The starting design was a 94-residue minibinder against adenylate kinase from Ferroplasmaceae.

Target sequence: MICITGIPGSGKTTICKMLNANGIKCTGLNDIASECGALNGNTVDVDVLRRENINSEVVESHYSHMLECKYVIILEDNEEQLIRRMKSRGYPESKIKENIDAQRSGVIYWEASDRLPANHIFVVHEDSRSINEVFKDVMGIILSLHDKVN

Starting design: GIAKQARMTVESFKPKLSDEQIEKAEDLADDAIEALDDDDAEKTEELFEEMKESIAAAADGEALEEAERFYKRLVLMNRVYANGGKIDILGYTN

Computed backbone of the complex, before any changes:
């Protein structure tokens, strides 16, 4: 299972939709959490999600790297873009600050590295590029992993 | 885990610290790990802050930013752990 992660506003949901449109089955973990009872209010119980039988090649969320991933793809963007997107979604300022601190600290990478070797963790620097350019990088990684696994 | 990250933080700063500063940072990291093992999340966070401050007192500009990044990482990991591994759908903590 390939896990796409990154802080909110990094484009994970859009990339997931584009993967599905191109024959790569991708599922949002927030949807699974809601359906299986792991979501209570705004809180997700990751241990409940780990017990689920997820029938997708790719999953996405800002916490997906906490599951039993074989590979992790981390989406990172310029902070100004991430702040703008989170503000447009109505995120409280305290949540925006916490999420920006999470990207700055590298916490997602280090959480993934507790389970995976460095060559199984990929960082995609979006650098304010179009979502189509980011998707090309993500698809290129996934296709390269298909060649190695098989 | 959190304990490994706390030890790696001290290791990464050792070239910039005196022997006394190294000993203090290691003692604080050990105390924080003990508090973590006791499930005392508030004490654990306090000790990570003290550890960051002890390193920051010895560090220069770029090293200060790196110490702040490690501190924020340790705090975020500890808060998730203290909340039973539960995650907020808008971020990390409620």
């Amino acid at each position: 299972m390939i896990c796409i992660t990154g802080i909110p506003g990094s484009g994970k949901t859009t990339i997931c939709k584009m993967l599905n449109a191109n024959g790569i089955k991708c599922t949002g973990l927030n949807d699974i959490a809601s359906e299986c009872g792991a979501l209570n209010g705004n809180t997700v119980d990751v241990d409940v999600l780990r017990r689920e039988n997820i029938n997708s090649e790719v999953v996405e969320s800002h916490y997906s790297h906490m599951l039993e991933c074989k590979y992790v793809i981390i989406l990172e963007d310029n902070e100004e873009q991430l702040i703008r997107r989170m503000k447009s979604r109505g995120y409280p300022e305290s949540k925006i600050k916490e999420n920006i601190d999470a990207q700055r600290s590298g916490v997602i990478y280090w959480e993934a590295s507790d389970r995976l070797p460095a060559n199984h963790i990929f960082v995609v620097h979006e650098d304010s590029r179009s979502i189509n350019e980011v998707f090309k990088d993500v698809m290129g990684i996934i296709l390269s992993l298909h060649d190695k696994v098989n | 885990g959190i304990a490994k990250q706390a030890r790696m933080t001290v290791e990464s700063f050792k070239p910039k610290l005196s022997d006394e500063q190294i000993e203090k940072a290691e003692d604080l990291a050990d105390d924080a790990i003990e508090a973590l093992d006791d499930d005392d999340a508030e004490k654990t966070e306090e000790l990570f802050e003290e550890m960051k401050e002890s390193i920051a007192a010895a560090a220069d500009g770029e090293a200060l930013e790196e110490a702040e990044r490690f501190y924020k990482r340790l705090v975020l990991m500890n808060r998730v752990y203290a909340n039973g591994g539960k995650i907020d759908i808008l971020g990390y903590t409620n």

Binder helix 4 lay across the target's surface from K97 to W110, and helix 1 also reached W110. The binder's C-terminal loop formed backbone hydrogen bonds with target N42, V44 and H62 and extended toward K95 and E98. All structures and outcomes described here were computed, and none came from an assay. Each step modified the best design up to that point, called the reference.

The first step combined R73Q and I87V. Binder R73 had hydrogen-bonded to the backbone of target S105 and rested against V107 and W110, while I87 had touched target V46, H62, Y63 and M66. The predicted effect on binding was detrimental, and the reference stood. Q73 kept the hydrogen bond but lost W110, and V87 lost H62. Either shorter side chain could have been responsible.

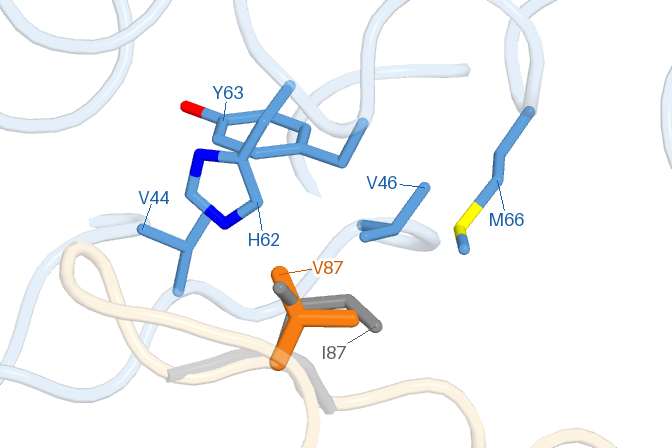
I87V with target V44, V46, H62, Y63 and M66, showing the old side chain in gray, the new one in orange and target residues in blue. Each close-up shows one of several predicted models, with close polar atoms joined by dashes; the text goes by what most predictions agree on, which may be fewer bonds.

L90N replaced a loop leucine that lay against target Y91 and K95. It yielded a binder predicted to grip about as firmly as the reference, and was not retained. N90 kept the backbone hydrogen bond to target N99 and added a bond to Y91, perhaps offsetting the loss of its K95 contact and of the bond between binder Y92 and target E111.

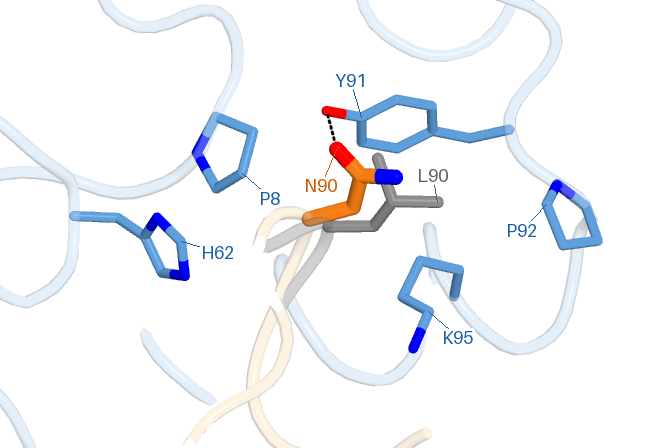
L90N with target H62, Y91, P92 and K95.

I89V and Y92I came next. Binder I89 had contacted target L39 and N42, and Y92 had touched E98, A102 and V107 while hydrogen-bonding to E111. Following these substitutions, the modelled complex was about equally stable, and the reference was unchanged. V89 lost L39 and I92 retained only E98, but both kept their backbone hydrogen bonds, which may have mattered more than the lost contacts.

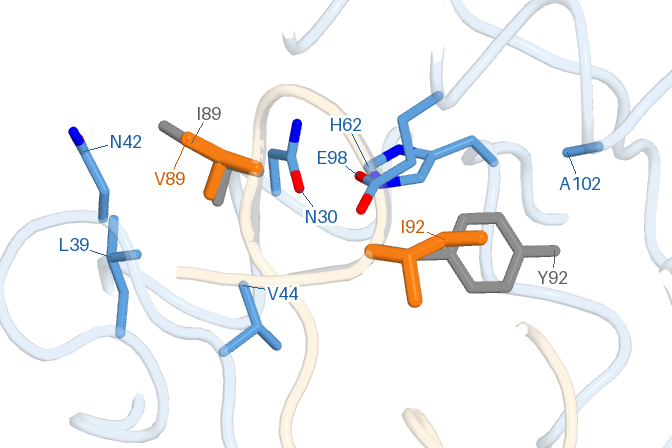
I89V and Y92I with target L39, N42, E98 and A102.

D88R altered a loop aspartate that formed a salt bridge with target K95 and a backbone hydrogen bond to H62. Its effect on predicted binding was strongly detrimental, and it was rejected. The binder could no longer be placed reliably on the target. A long, positive side chain beside K95 probably turned attraction into repulsion.

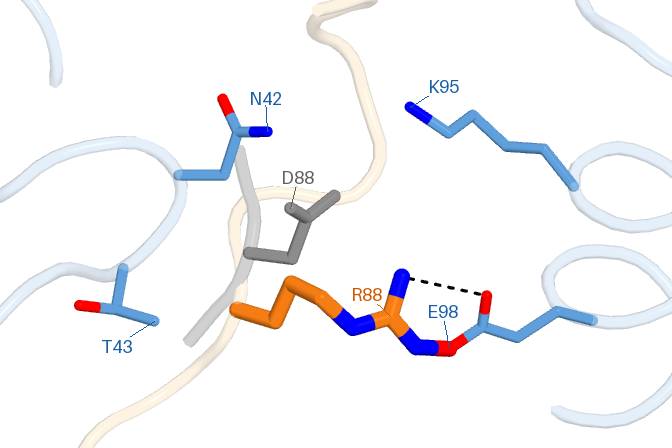
D88R with target N42, T43, K95 and E98.

Q5S and Y92S changed the helix 1 glutamine resting on target W110 and the loop tyrosine spanning target E98, A102, V107 and E111. The resulting binder was predicted to grip far less firmly and was discarded. S5 only grazed W110, S92 only grazed target N99, and binder R73 lost its bond to S105. Since isoleucine had been tolerated at 92, some nonpolar bulk may have been needed there, although Q5S could also have contributed.

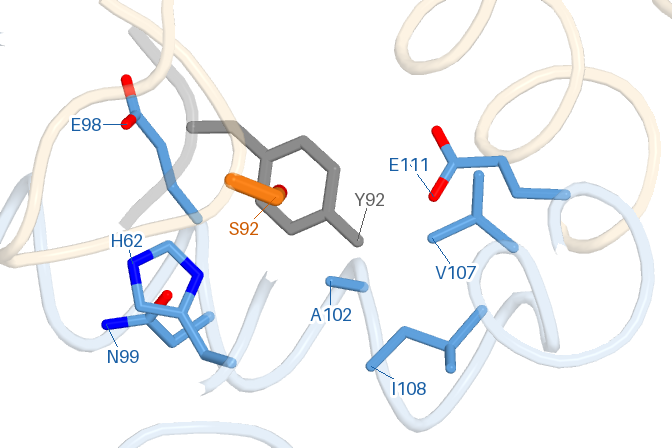
Y92S with target E98, N99, A102, V107 and E111.

I87F exchanged the loop isoleucine that sat among target V46, H62, Y63 and M66. Following this substitution, the complex was predicted to be more stable, and it became the reference. F87 kept the backbone bond to V44 and the contacts with V46, Y63 and M66, though not H62, and binder Y92 now also leaned on target E111. The larger ring plausibly filled this hydrophobic patch more completely.

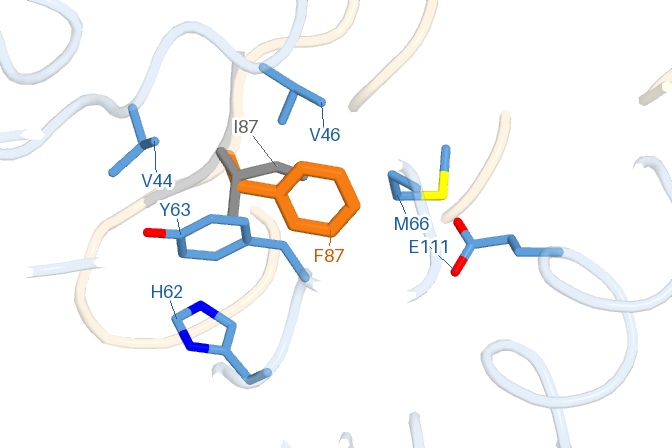
I87F with target V44, V46, H62, Y63 and M66.

R73F and Y92N replaced the arginine that met target S105, V107 and W110 and the tyrosine that met target E98, A102, V107 and E111. Their computed effect on binding was severely detrimental, so the reference stayed. No dependable binding arrangement emerged. Phenylalanine could not supply a side-chain hydrogen bond, and asparagine, like serine, was small and polar, but their contributions could not be separated.

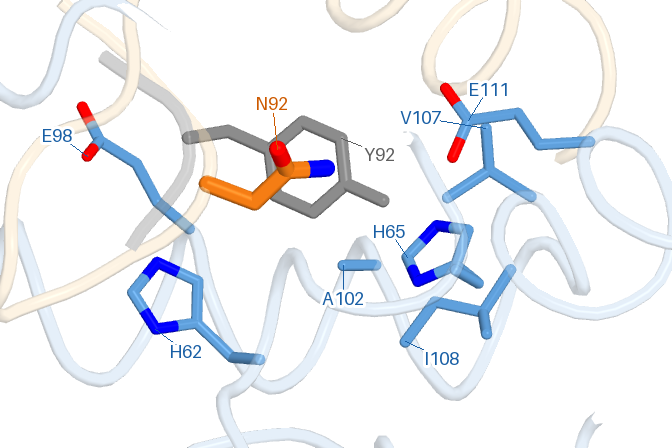
Y92N with target E98, A102, V107 and E111.

G85L added a side chain at a loop glycine that had only brushed target V46. This yielded a binder expected to grip less firmly than the reference, and it was dropped. L85 formed a backbone bond with V46 and touched V46, D47 and M66, while binder R79 gained a salt bridge to target E98 and R69 lost target S105. These mostly added contacts did not explain the decline. The loop may have needed a backbone conformation that glycine adopts more easily.

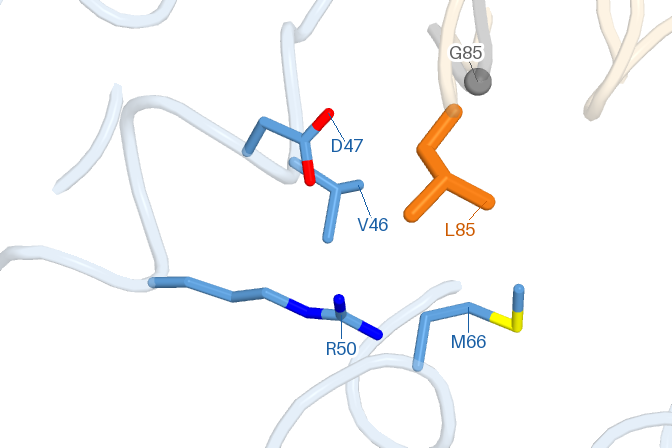
G85L with target V46, D47, R50 and M66.

K86E reversed the charge of a loop lysine lying against target T43 and D45. Following the substitution, predicted stability was essentially unchanged, and the lysine was kept. E86 preserved both contacts and added V44, despite carrying the same charge as nearby D45. Charge apparently mattered little here.

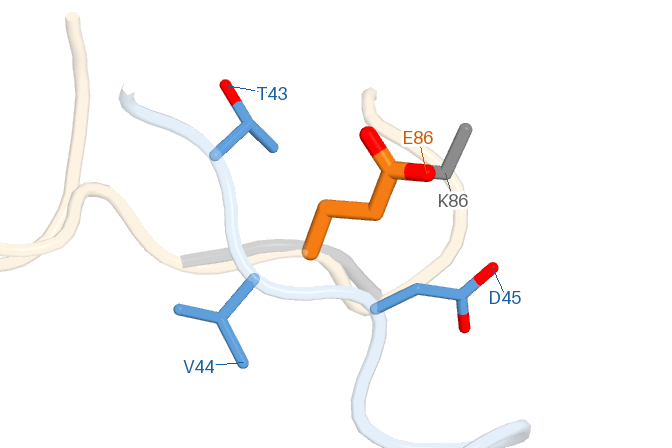
K86E with target T43, V44 and D45.

R73K exchanged one basic residue for another at the helix 4 position contacting target S105, V107 and W110. The modelled effect on binding was detrimental, and arginine remained. K73 kept those contacts and added target G106. Binder F70 and L74 now met W110, whereas binder M8 lost it and R69 lost target R104. This rearrangement suggested that arginine's broad, flat guanidinium group seated the helices better than a positive charge alone.

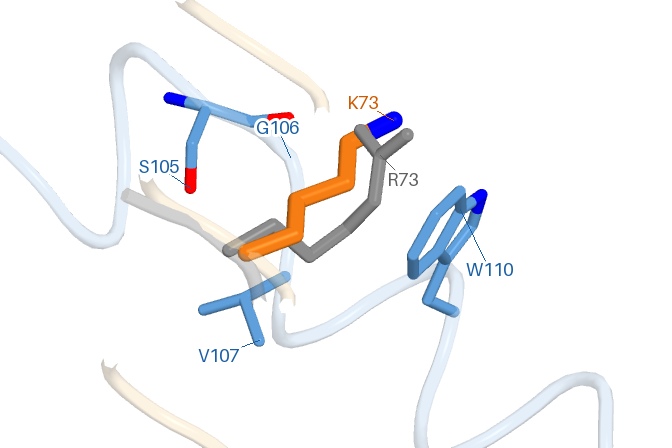
R73K with target S105, G106, V107 and W110.

L76F and V80T both lay in helix 4, where L76 had touched target E98, A102 and V107 and V80 had made no consistent contact. They yielded a binder predicted to grip more firmly, which became the reference. F76 added target D101, T80 lightly touched target M66 and E111, and binder Y92 gained target I108, although a few neighboring contacts lapsed. Wider coverage by the ring was a plausible cause, but neither substitution was tested alone.

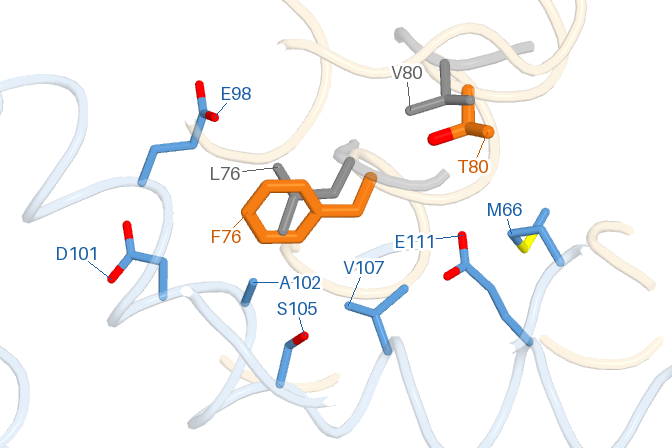
L76F and V80T with target M66, E98, D101, A102, V107 and E111.

L90M revisited the leucine against target Y91 and K95. Following this substitution, the computed complex was about as stable as the reference, which was retained. M90 reproduced both contacts and the backbone bond to target N99. Together with L90N, this suggested that the backbone mattered more here than the particular side chain.

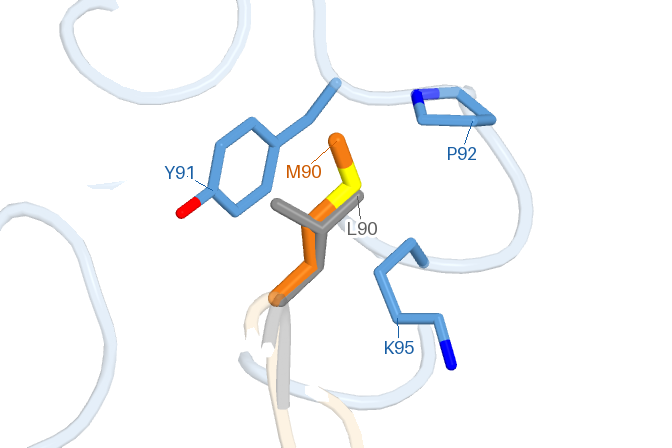
L90M with target Y91, P92 and K95.

F76W and L90P changed the ring covering target E98, D101, A102 and V107 and the leucine whose backbone bonded to target N99. The effect on predicted binding was strongly detrimental, and neither was kept. The model gave no trustworthy placement of the binder. Tryptophan may have been too large, or proline, which restricts the backbone and lacks an amide hydrogen, may have disrupted the loop.

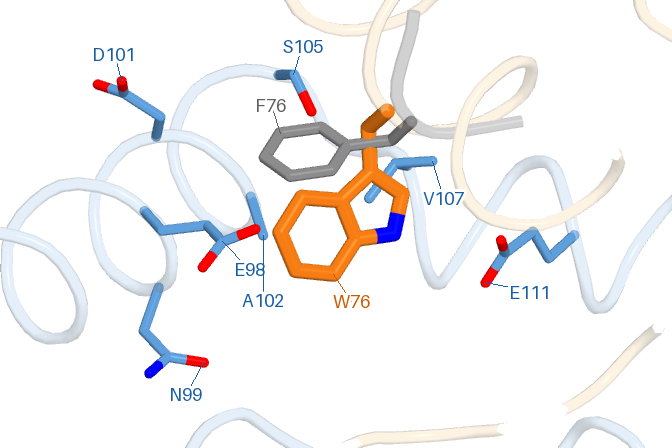
F76W with target E98, D101, A102 and V107.

K72E reversed a helix 4 charge that formed a salt bridge with target D101 while lying near the positive target K97. It yielded a binder expected to grip far less firmly, and was rejected. E72 lost the bridge and placed a negative charge beside D101. Repulsion between the carboxylates was the likely cause.

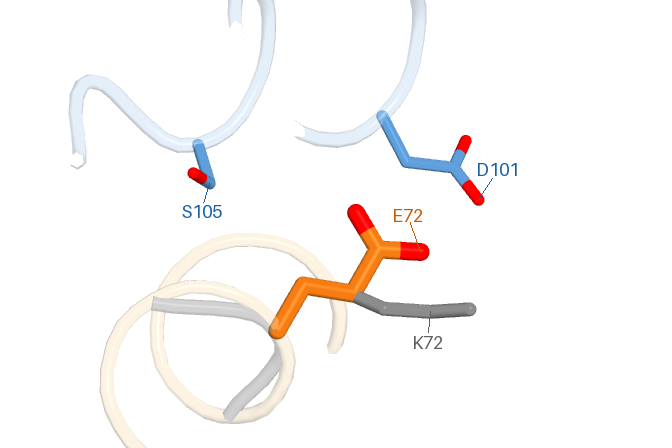
K72E with target D101 and S105.

K86Y and F87L altered adjacent loop residues, the first against target T43 and D45 and the second against target V46, Y63 and M66. Following these substitutions, the complex was predicted to be much less stable, and the reference held. Y86 kept its contacts and hydrogen-bonded to D45, but L87 lost M66 and binder Y92 no longer leaned on target E111. Poorer filling of the hydrophobic patch would fit the earlier preference for phenylalanine, although a cost from Y86 could not be excluded.

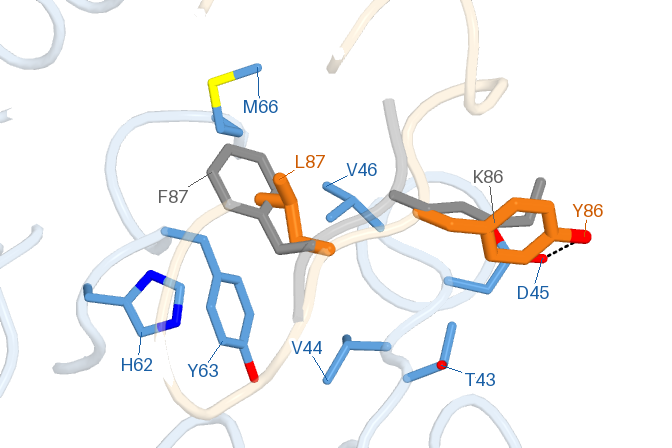
K86Y and F87L with target T43, D45, V46, Y63 and M66.

K72F put an uncharged ring in place of the lysine paired with target D101. Its predicted effect on binding was neutral, and it was not carried forward. F72 rested against D101, with neither the salt bridge nor the like-charge approach to target K97. The bridge therefore seemed replaceable, supporting repulsion as the main problem with K72E.

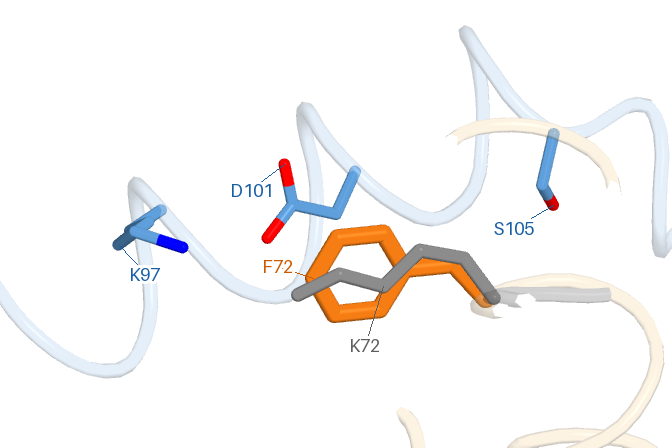
K72F with target K97, D101 and S105.

A29R and R69N changed a helix 2 alanine with no regular target contact and a helix 4 arginine lying against target R104. They yielded a binder predicted to grip more firmly, and it became the reference. R29 stayed clear of the target and N69 still touched R104. Binder K72 regained close contact with target D101 while moving nearer R104, and Y92 lost target I108. Removing a positive charge beside R104 may have helped, but an indirect effect of A29R remained possible.

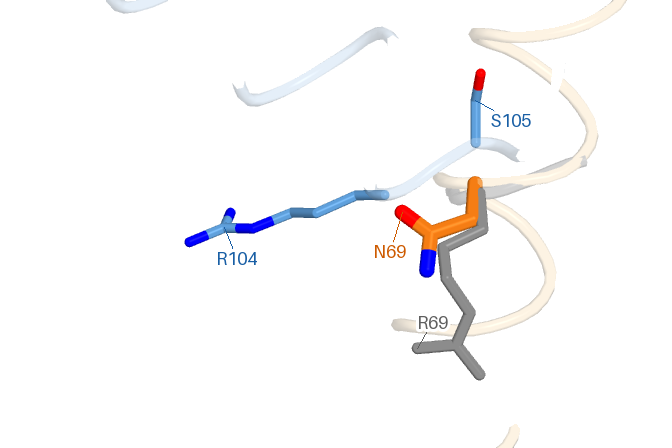
R69N with target R104 and S105.

This last reference was the best design overall, carrying A29R, R69N, L76F, V80T and I87F. Its predicted binding was far better than that of the starting design, and its interface was modelled with confidence.

Final design: GIAKQARMTVESFKPKLSDEQIEKAEDLRDDAIEALDDDDAEKTEELFEEMKESIAAAADGEALEEAENFYKRLVFMNRTYANGGKFDILGYTN

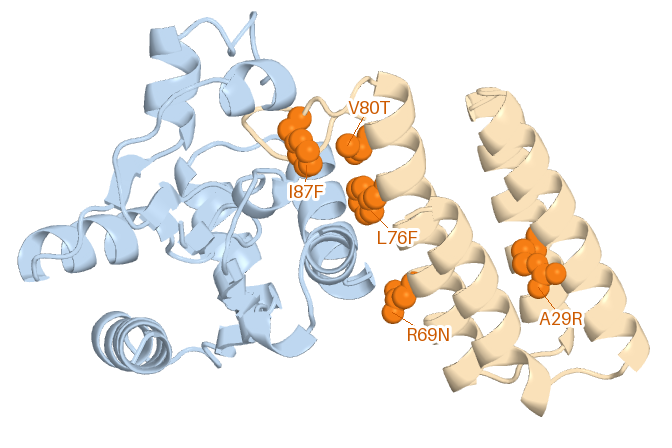
The whole final complex, with the target in pale blue, the binder in pale orange and side chains that differ from the start as orange spheres.

Overall, the predictions favored a binder that engaged this target through both helix 4 and the C-terminal loop. In the loop, they favored intact backbone bonds to target N42, V44 and H62, phenylalanine at binder position 87 against target V46, Y63 and M66, aspartate at 88 beside target K95, and glycine at 85. Position 92 accepted tyrosine or isoleucine. Position 86 tolerated either charge, and 90 tolerated leucine, methionine or asparagine.

On helix 4, the predictions favored arginine at 73 against target S105, V107 and W110, and lysine or phenylalanine at 72 beside target D101. Phenylalanine at 76 over target A102 and V107 and a neutral residue at 69 beside target R104 were also favored, though each was supported only as part of a pair, with T80 and R29 respectively.

The clearest features to avoid were a positive charge at 88 and a negative charge at 72, followed by leucine at 85 and lysine at 73. Small polar residues at 92, smaller aliphatic residues at 87, tryptophan at 76 and proline at 90 appeared only in paired substitutions, but each belonged to a design predicted to bind more weakly.